Nanobody substitutions against Bacteroidota elongation factor Tu

The starting design is a nanobody that lies across strands and loops of Bacteroidota elongation factor Tu, using its framework as well as its CDRs. The structures and their effects on binding are all computed, not measured, and may be mistaken. Numbering is sequential along each chain rather than by an antibody scheme.

Target: MQIFKDGDTKKLVQPELEAELYYLTEQEGGRKTAVGNGYRGQFYYNGRNWNAPQQFIDKDLCNPGETIKVYLQTLSPEFHVGQFYIGKEFETREGAKTVGKGIITKILRPDFNYRRFYFSEIN

Starting design: QVQLQESGGGLVQPGGSLRLSCAASGFTLSSTSMRWYRQAPGEEREFVAFIFERRSITNYADSVKGRFTISRDNGKNTLYLQMNSLKPEDTAVYFCVATGGGGGLSWGQGTQVTVSS

Here is the predicted structure of the unmutated complex.
């Protein structure tokens, strides 16, 4: 499945999530160097690593210690149905190393929404 | 045990201001990410604001950007939501939310905000 329209770095074919992501400084345990648009670090949530390339929205490069707005597209969307709500945390990882922390800010693929989150637990 | 207690809600006229507080007990507030959500009658829960642990890096719903400010006072172990330029559509129960030790969410009981002339 092709993820990017113009090869591997420009635009996602079908972005599924929008997020804001903070890349950790080296002192915080993150990277030494910046990441570029299309970065393919691991997408970590609910205790599991997944693959979801990032399309950078508001800039082309993100240094450690900076935030970036991104689109995300998962490789196997069937595993992500019903898993997300706006404000859900995730990590960007390189293996076991956390290099970024983010939150979901929009859910572009409606079946990714965790429907029960939007209703009171008492209901 | 982890507990979150919201306060500061009430009735206010459009254009007014309120400051919500969320007192945390059973954990150190600065050691986890904190959030505000709101829910109006008959509506789904809505994300309002987020603050990362240890850093004052924040994120806001588009509907509240420029009007609301999330912050914390670590000395009082308290999270705040300063709400300015309030509108009738801001009427809701506001919930303070923390990420728990197991990765799940811990919710406060909520505080009612009503914006009406």
């Amino acid at each position: 499945m092709q993820i990017f329209k113009d090869g591997d770095t420009k635009k996602l074919v079908q972005p599924e999530l929008e997020a804001e992501l903070y890349y950790l400084t080296e002192q915080e345990g993150g990277r030494k160097t910046a990441v570029g648009n299309g970065y393919r670090g691991q997408f970590y949530y609910n205790g599991r690593n997944w693959n979801a390339p990032q399309q950078f929205i508001d800039k082309d490069l993100c240094n450690p210690g900076e935030t970036i707005k991104v689109y995300l597209q998962t490789l196997s969307p069937e595993f992500h149905v019903g898993q997300f709500y706006i404000g859900k945390e995730f990590e960007t990882r390189e293996g076991a190393k956390t290099v970024g922390k983010g939150i979901i800010t929009k859910i572009l693929r409606p079946d990714f929404n965790y429907r029960r989150f939007y209703f009171s637990e008492i209901n | 045990q982890v507990q979150l207690q919201e306060s500061g809600g009430g009735l206010v006229q459009p254009g007014g201001s309120l400051r919500l507080s969320c007192a945390a007990s059973g954990f150190t507030l600065s050691s986890t990410s904190m959030r505000w959500y709101r829910q109006a009658p008959g509506e789904e829960r809505e994300f309002v604001a987020f603050i990362f642990e240890r850093r004052s890096i924040t994120n806001y719903a588009d509907s509240v950007k420029g009007r609301f400010t999330i912050s914390r006072d670590n000395g009082k172990n308290t999270l705040y939501l300063q709400m300015n330029s309030l509108k009738p559509e801001d009427t809701a129960v506001y919930f303070c939310v923390a990420t728990g030790g197991g990765g799940g969410l811990s919710w406060g009981q909520g505080t009612q905000v009503t914006v009406s002339s």

The binder's Ser33, Arg35 and Thr99 make polar contacts with target Glu89. Its Phe47 and Phe50 cover target Ile103, while CDR2 reaches target Glu20, Tyr22, Glu28 and Lys101. On the other side, binder Tyr37 and Trp107 meet target Phe117. This design is the first lead, and each candidate is built on and compared with the current lead.

The first candidate is F50Y+I57A+T58I, all in CDR2. Binder Phe50 rests on target Glu89 and Ile103, Ile57 lies against target Tyr22, and Thr58 grazes target Glu20. Following these substitutions, the complex is predicted to be far less stable. No reliable pose emerges, so the loss cannot be traced to any one of them.

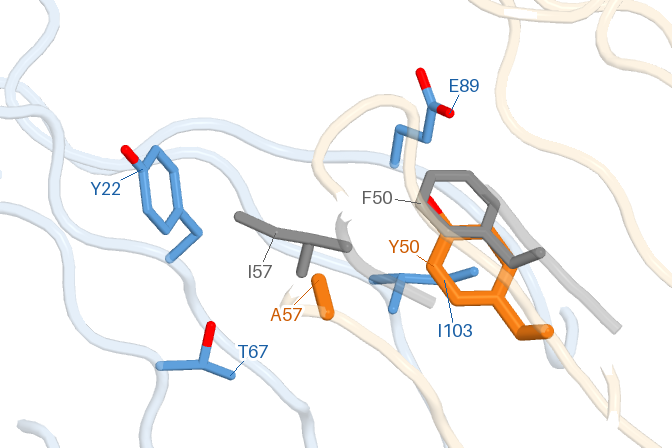
F50Y and I57A near target Tyr22, Thr67, Glu89 and Ile103, with old side chains gray, new ones orange and target residues blue. Each close-up shows one of several predicted models, with close polar atoms joined by dashes; the description keeps to bonds found in a majority of the models.

R35K+F50V+L105I changes binder Phe50 along with Leu105, which touches target Tyr85, and Arg35, which pairs with target Glu89 and hydrogen-bonds to the target's Gly87 backbone. Carrying these, the binder is predicted to interact far more weakly than the current lead. Its placement is uncertain, and the cause stays open.

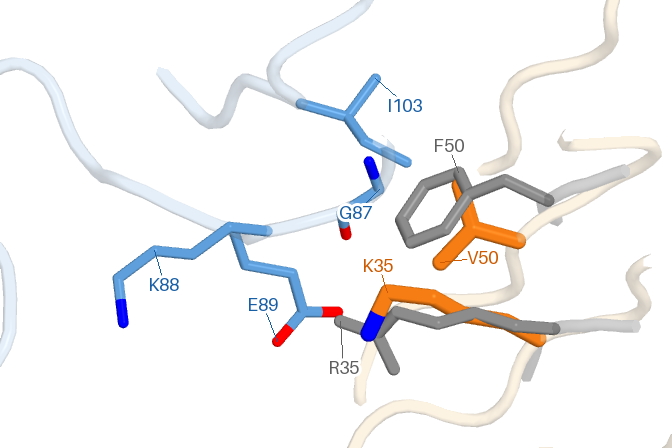
R35K and F50V near target Gly87, Lys88, Glu89 and Ile103.

L105V shortens the CDR3 leucine that leans on target Tyr85. Its predicted effect is to weaken binding greatly, leaving no dependable pose. Valine is shorter and branches next to the backbone, so it may fail to reach the ring or may disturb the loop.

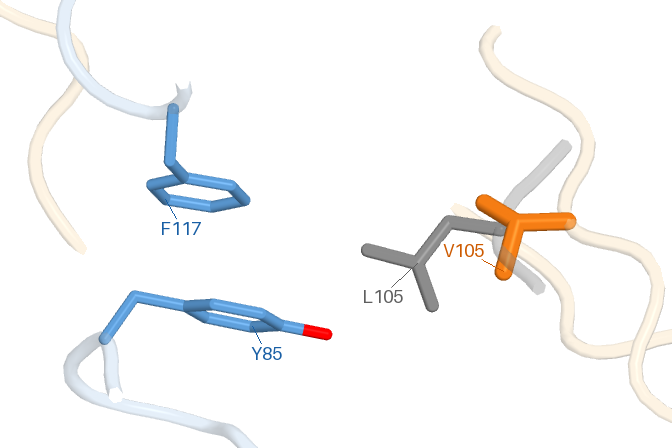
L105V overlaid on the earlier pose, near target Tyr85 and Phe117.

I57R puts a long, charged side chain where isoleucine meets target Tyr22. It weakens predicted binding. Binder Arg57 keeps that contact and hydrogen-bonds to target Thr67, but binder Phe52 loses touch with Tyr22. The exposed hydrogen bond may not repay the lost packing.

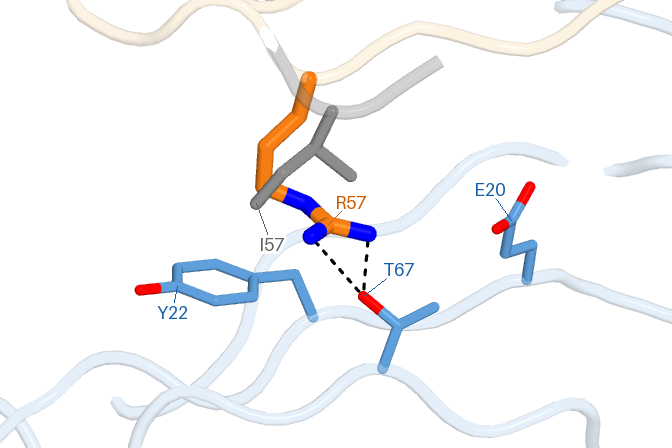
I57R near target Glu20, Tyr22 and Thr67.

F50I+F52Y+T99M alters binder Phe50, the Phe52 ring lying over target Tyr22, Lys101 and Gly102, and Thr99, which hydrogen-bonds to target Glu89. Predicted affinity falls sharply, and the binder cannot be placed with confidence. Methionine cannot replace the threonine hydroxyl, though its share of the loss is unknown.

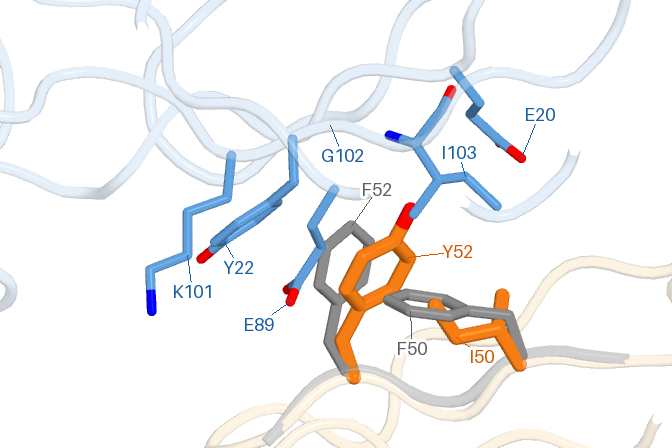
F52Y and F50I overlaid on the earlier pose, near target Tyr22, Glu89, Lys101 and Ile103.

S33G+F50L+T58K removes the binder serine that hydrogen-bonds to target Glu89, the ring over target Ile103 and the threonine beside target Glu20. Given these substitutions, the expected binding is greatly diminished, without a trustworthy pose. Losing polar and nonpolar support around Glu89 together could explain it. The starting design remains the current lead.

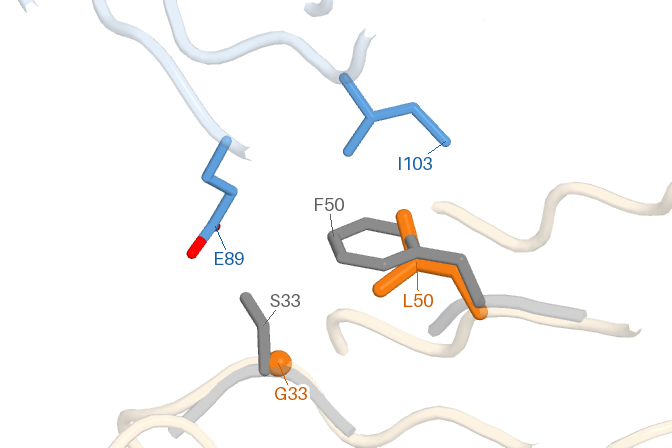
F50L and S33G overlaid on the earlier pose, near target Glu89 and Ile103.

R54S+R55P+I57R reworks the tip of CDR2. Binder Arg54 has no lasting contact, Arg55 hydrogen-bonds to target Tyr22 and pairs with target Glu28, and Ile57 rests on Tyr22. Following the changes, the complex is predicted to be more stable, and this becomes the current lead. The Ser54 backbone hydrogen-bonds to target Lys101, Pro55 nestles against Tyr22 and Glu28, and Arg57 lies on Tyr22. Binder Phe52 trades Tyr22 for target Ile103. Since I57R alone was unfavorable, the gain probably depends on the other substitutions, perhaps through a stiffer turn or less positive charge near Lys101.

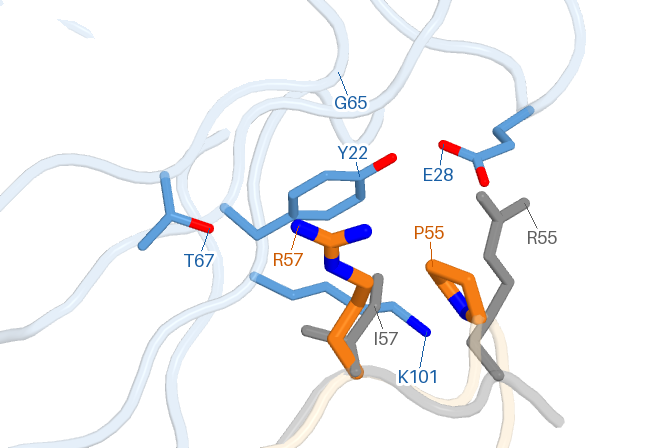
R55P and I57R near target Tyr22, Glu28, Thr67 and Lys101, with the old binder overlaid on the new pose.

F50K+R57M+N59H replaces binder Phe50, Arg57 on target Tyr22, and Asn59, which hydrogen-bonds to target Glu20 and touches target Ile103. Carrying these, the binder has a far weaker predicted interaction than the current lead and no clear pose. A charge against Ile103 could be costly, but the lysine is not tested alone.

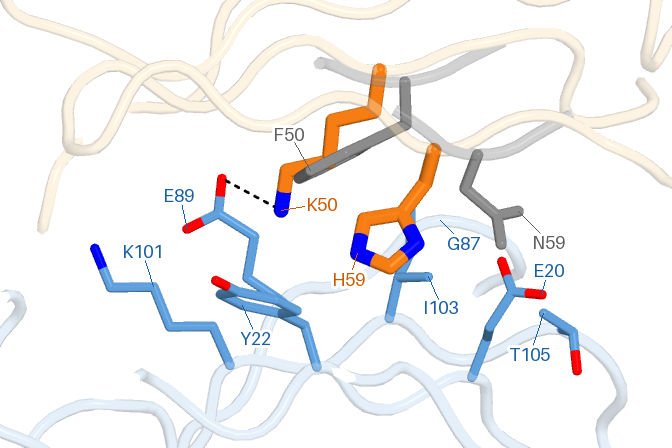
N59H and F50K near target Glu20, Tyr22, Glu89 and Ile103.

S54G+P55I+S106A changes the binder serine whose backbone meets target Lys101, the proline on target Tyr22 and Glu28, and a CDR3 serine with no steady partner. The predicted effect is to leave binding about as it is, so the lead stays. Gly54 loses the hydrogen bond, Ile55 touches Tyr22 and Lys101, and Ala106 remains free. The turn seems to allow more than one solution.

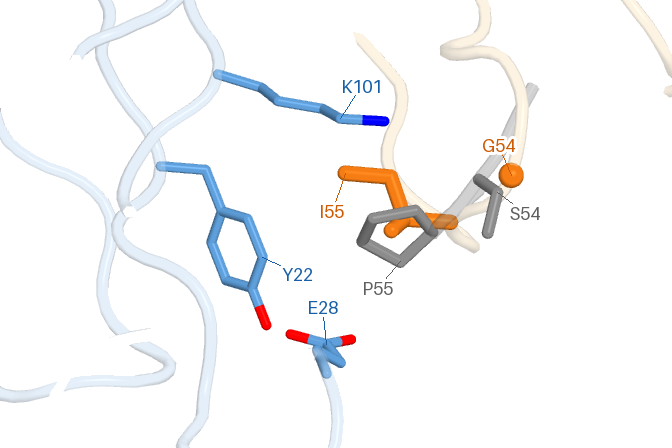
P55I and S54G near target Tyr22, Glu28 and Lys101.

S106P changes only that free CDR3 serine. It greatly weakens predicted binding, and no convincing pose results. Direct contacts cannot explain this. Since alanine was accommodated, proline probably distorts the backbone that positions binder Leu105 and Trp107.

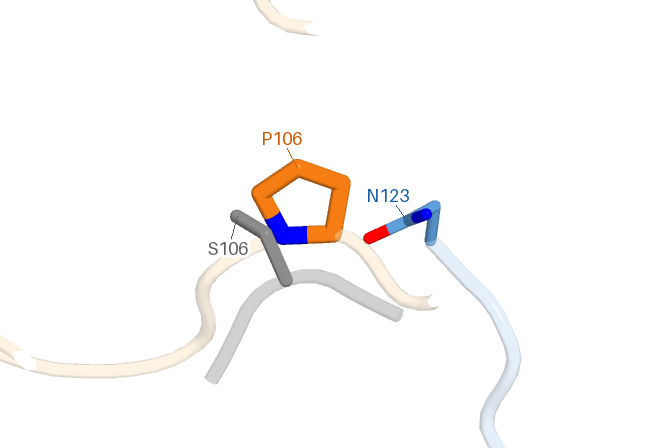
S106P overlaid on the earlier pose, near target Asn123.

F50H swaps the binder ring on target Glu89 and Ile103 for a smaller, polar one. Predicted affinity drops steeply, with the pose unresolved. Being aromatic appears insufficient here, perhaps because burying histidine's nitrogens beside an isoleucine is costly.

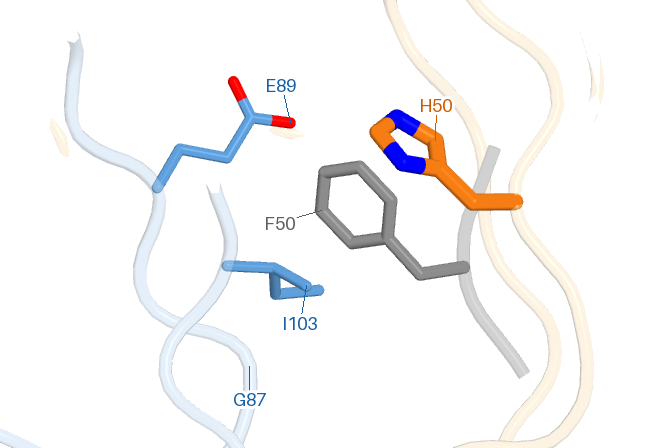
F50H near target Gly87, Glu89 and Ile103.

F52W enlarges the binder ring now covering target Lys101, Gly102 and Ile103. Given this substitution, the expected binding is essentially unaltered, and it is not kept. Trp52 holds Lys101 and Gly102 but exchanges Ile103 for target Glu89, suggesting that the larger ring shifts the packing without improving it.

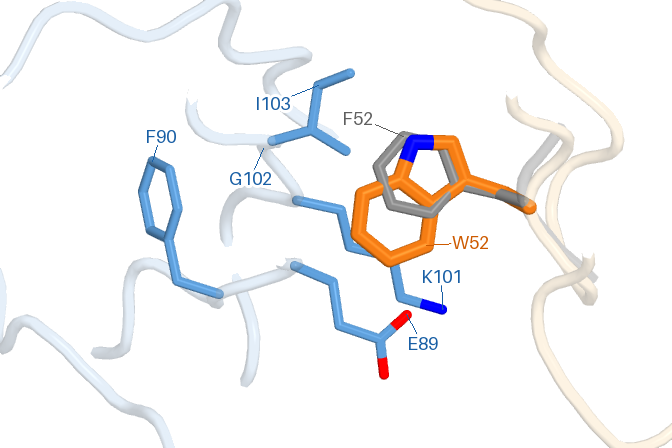
F52W near target Glu89, Lys101, Gly102 and Ile103.

N59F replaces the binder amide that hydrogen-bonds to target Glu20 and touches target Ile103. Following N59F, the complex is predicted to be more stable, and it becomes the current lead. Phe59 lies against both residues, binder Lys65 forms a salt bridge with Glu20, and binder Phe52 shifts from Ile103 to target Glu89. The ring probably buries more nonpolar surface while the lysine takes over as Glu20's polar partner.

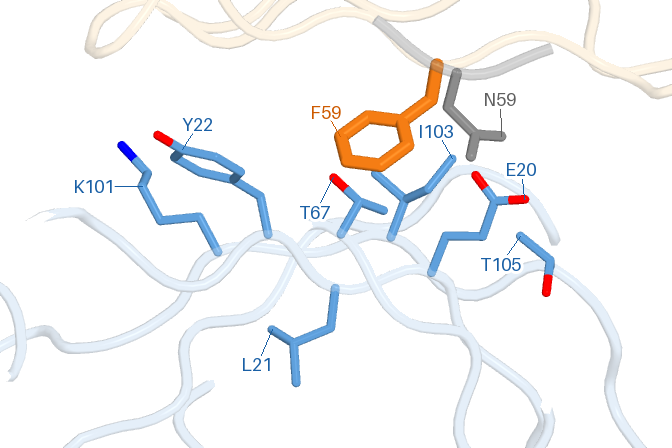
N59F near target Glu20, Leu21, Tyr22 and Ile103.

F52Q substitutes an amide for the binder ring over target Glu89, Lys101 and Gly102. Carrying it, the binder is predicted to interact more weakly than the current lead. Gln52 hydrogen-bonds to Glu89 but gives up the packing, and binder Glu53 loses its salt bridge to Lys101. New contacts from nearby binder residues apparently do not compensate. Together with the tryptophan result, this suggests that the strand prefers a broad, flat cover.

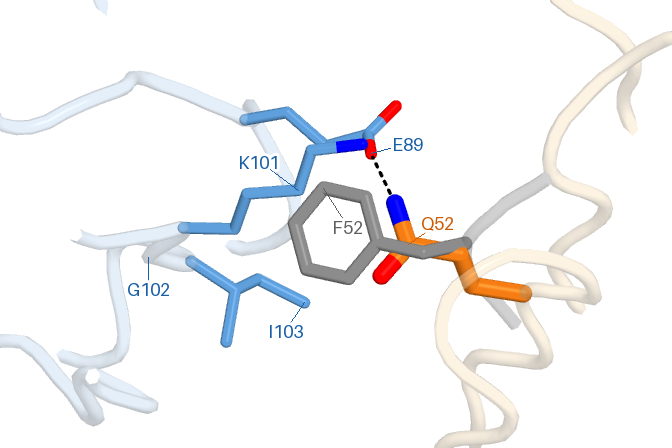
F52Q near target Glu89, Lys101, Gly102 and Ile103.

R35K changes the CDR1 arginine that engages target Glu89 and the target's Gly87 backbone. Its predicted effect is to leave binding much the same, and arginine is retained. Lys35 preserves both interactions and hydrogen-bonds to target Tyr85, while binder Ser33 loses its bond to Glu89. Either cation seems adequate, so the earlier R35K+F50V+L105I loss more likely involves the other positions.

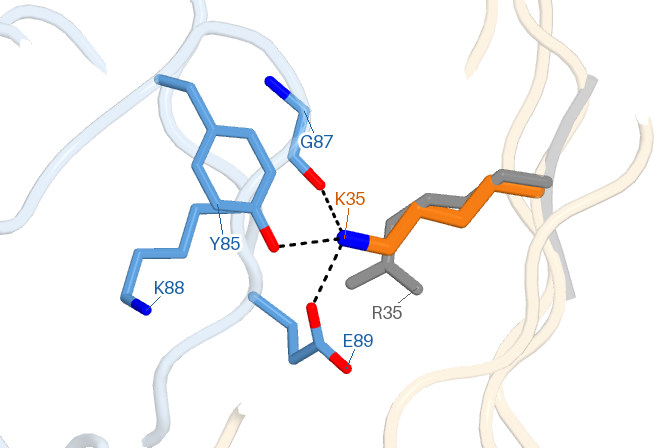
R35K near target Tyr85, Gly87, Lys88 and Glu89.

F52R+P55K+F59N removes the binder's cover over target Lys101 and Gly102, its proline on target Tyr22 and its ring on target Ile103. Predicted affinity is far lower, and no credible pose appears. Stripping nonpolar surface while adding positive charge near Lys101 is a plausible cause.

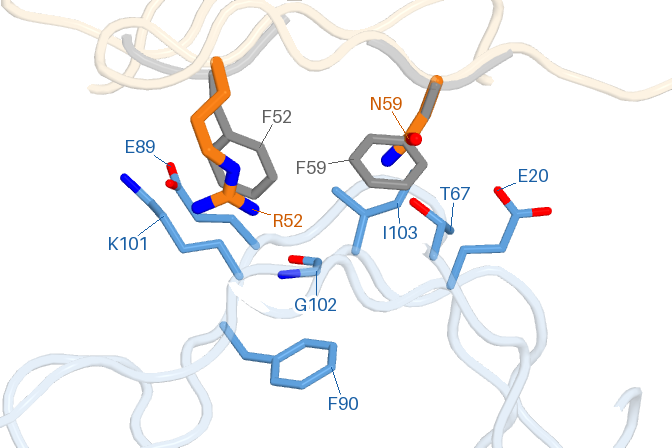
F59N and F52R overlaid on the earlier pose, near target Glu20, Glu89, Lys101 and Ile103.

S54R+F59N+G104R restores the starting residues at binder Ser54, beside target Lys101, and Phe59, on target Glu20 and Ile103, and replaces a CDR3 glycine with no regular contact. Given these, the expected binding is much diminished. Arg54 keeps the backbone hydrogen bond, Asn59 bonds to Glu20 again, and Arg104 finds no partner. Binder Glu53 loses its salt bridge to Lys101. Reversing N59F probably contributes, though the effects cannot be separated.

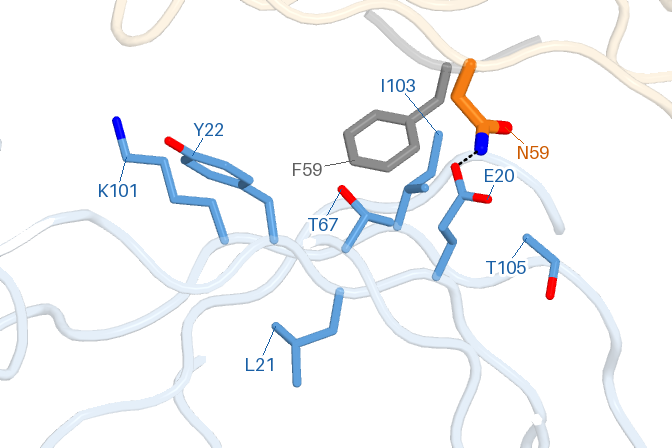
F59N near target Glu20, Leu21, Tyr22 and Ile103.

R35Y+S54A+L105Y replaces binder Arg35 at target Glu89 and Gly87, Ser54 at target Lys101, and Leu105, now touching target Tyr85 and Phe117. Following these, the complex is predicted to be far less stable. Tyr35 still bonds to Gly87 but cannot form the salt bridge, and Tyr105 hydrogen-bonds to Tyr85 but leaves Phe117. Ala54 keeps its backbone bond, while binder Glu53 separates from Lys101. The lost charge pairs and packing may all matter.

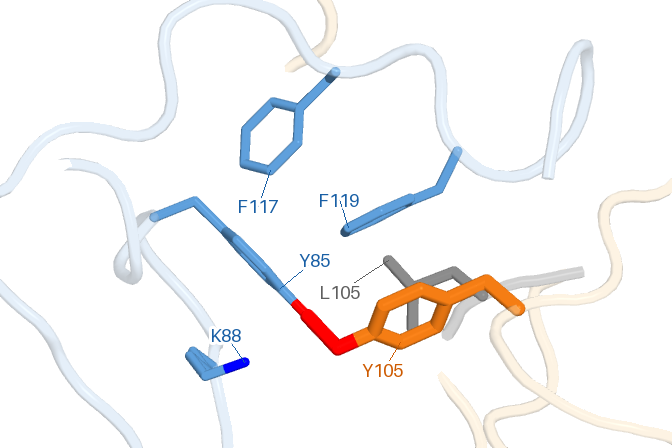
L105Y near target Tyr85, Lys88, Phe117 and Phe119.

F50L puts an aliphatic side chain in place of the binder ring on target Glu89 and Ile103. Carrying it, the binder has a weaker predicted interaction than the current lead. Leu50 still touches Ile103 but no longer reaches Glu89. The loss is milder than with histidine, suggesting that both nonpolar character and the ring's reach count.

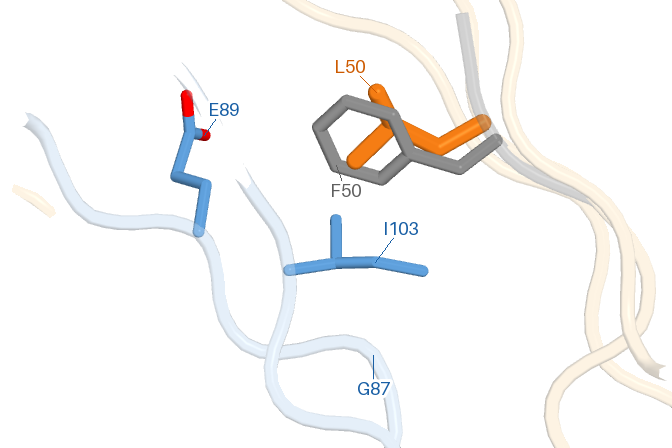
F50L near target Gly87, Glu89 and Ile103.

The best design overall carries R54S+R55P+I57R+N59F. It is predicted to bind far better than the start, with a confidently modelled interface.

Final design: QVQLQESGGGLVQPGGSLRLSCAASGFTLSSTSMRWYRQAPGEEREFVAFIFESPSRTFYADSVKGRFTISRDNGKNTLYLQMNSLKPEDTAVYFCVATGGGGGLSWGQGTQVTVSS

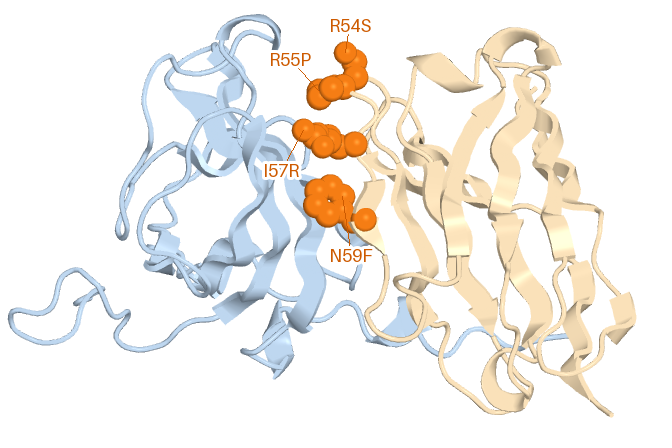
The final complex, with the target pale blue, the binder pale orange and side chains that differ from the start as orange spheres.

The predictions favor a nonpolar cover over the target's strand from Lys101 to Ile103. That means phenylalanine at binder position 50, where every candidate with a replacement fares worse, phenylalanine or tryptophan at 52, and phenylalanine at 59. Target Glu89 is best served by arginine or lysine at binder position 35, with Ser33 and Thr99 nearby. Leucine at binder position 105 suits target Tyr85 and Phe117, alongside framework contacts from Tyr37, Phe47 and Trp107 that remain untested.

At the CDR2 tip, the predictions favor a small residue at 54 with proline or isoleucine at 55 against target Tyr22, though these are tested only in combination, and Arg57 is unfavorable alone. They argue against polar replacements for the rings at 50 and 52, valine at 105 and proline at 106. Against this target, a new hydrogen bond seldom appears to make up for lost packing.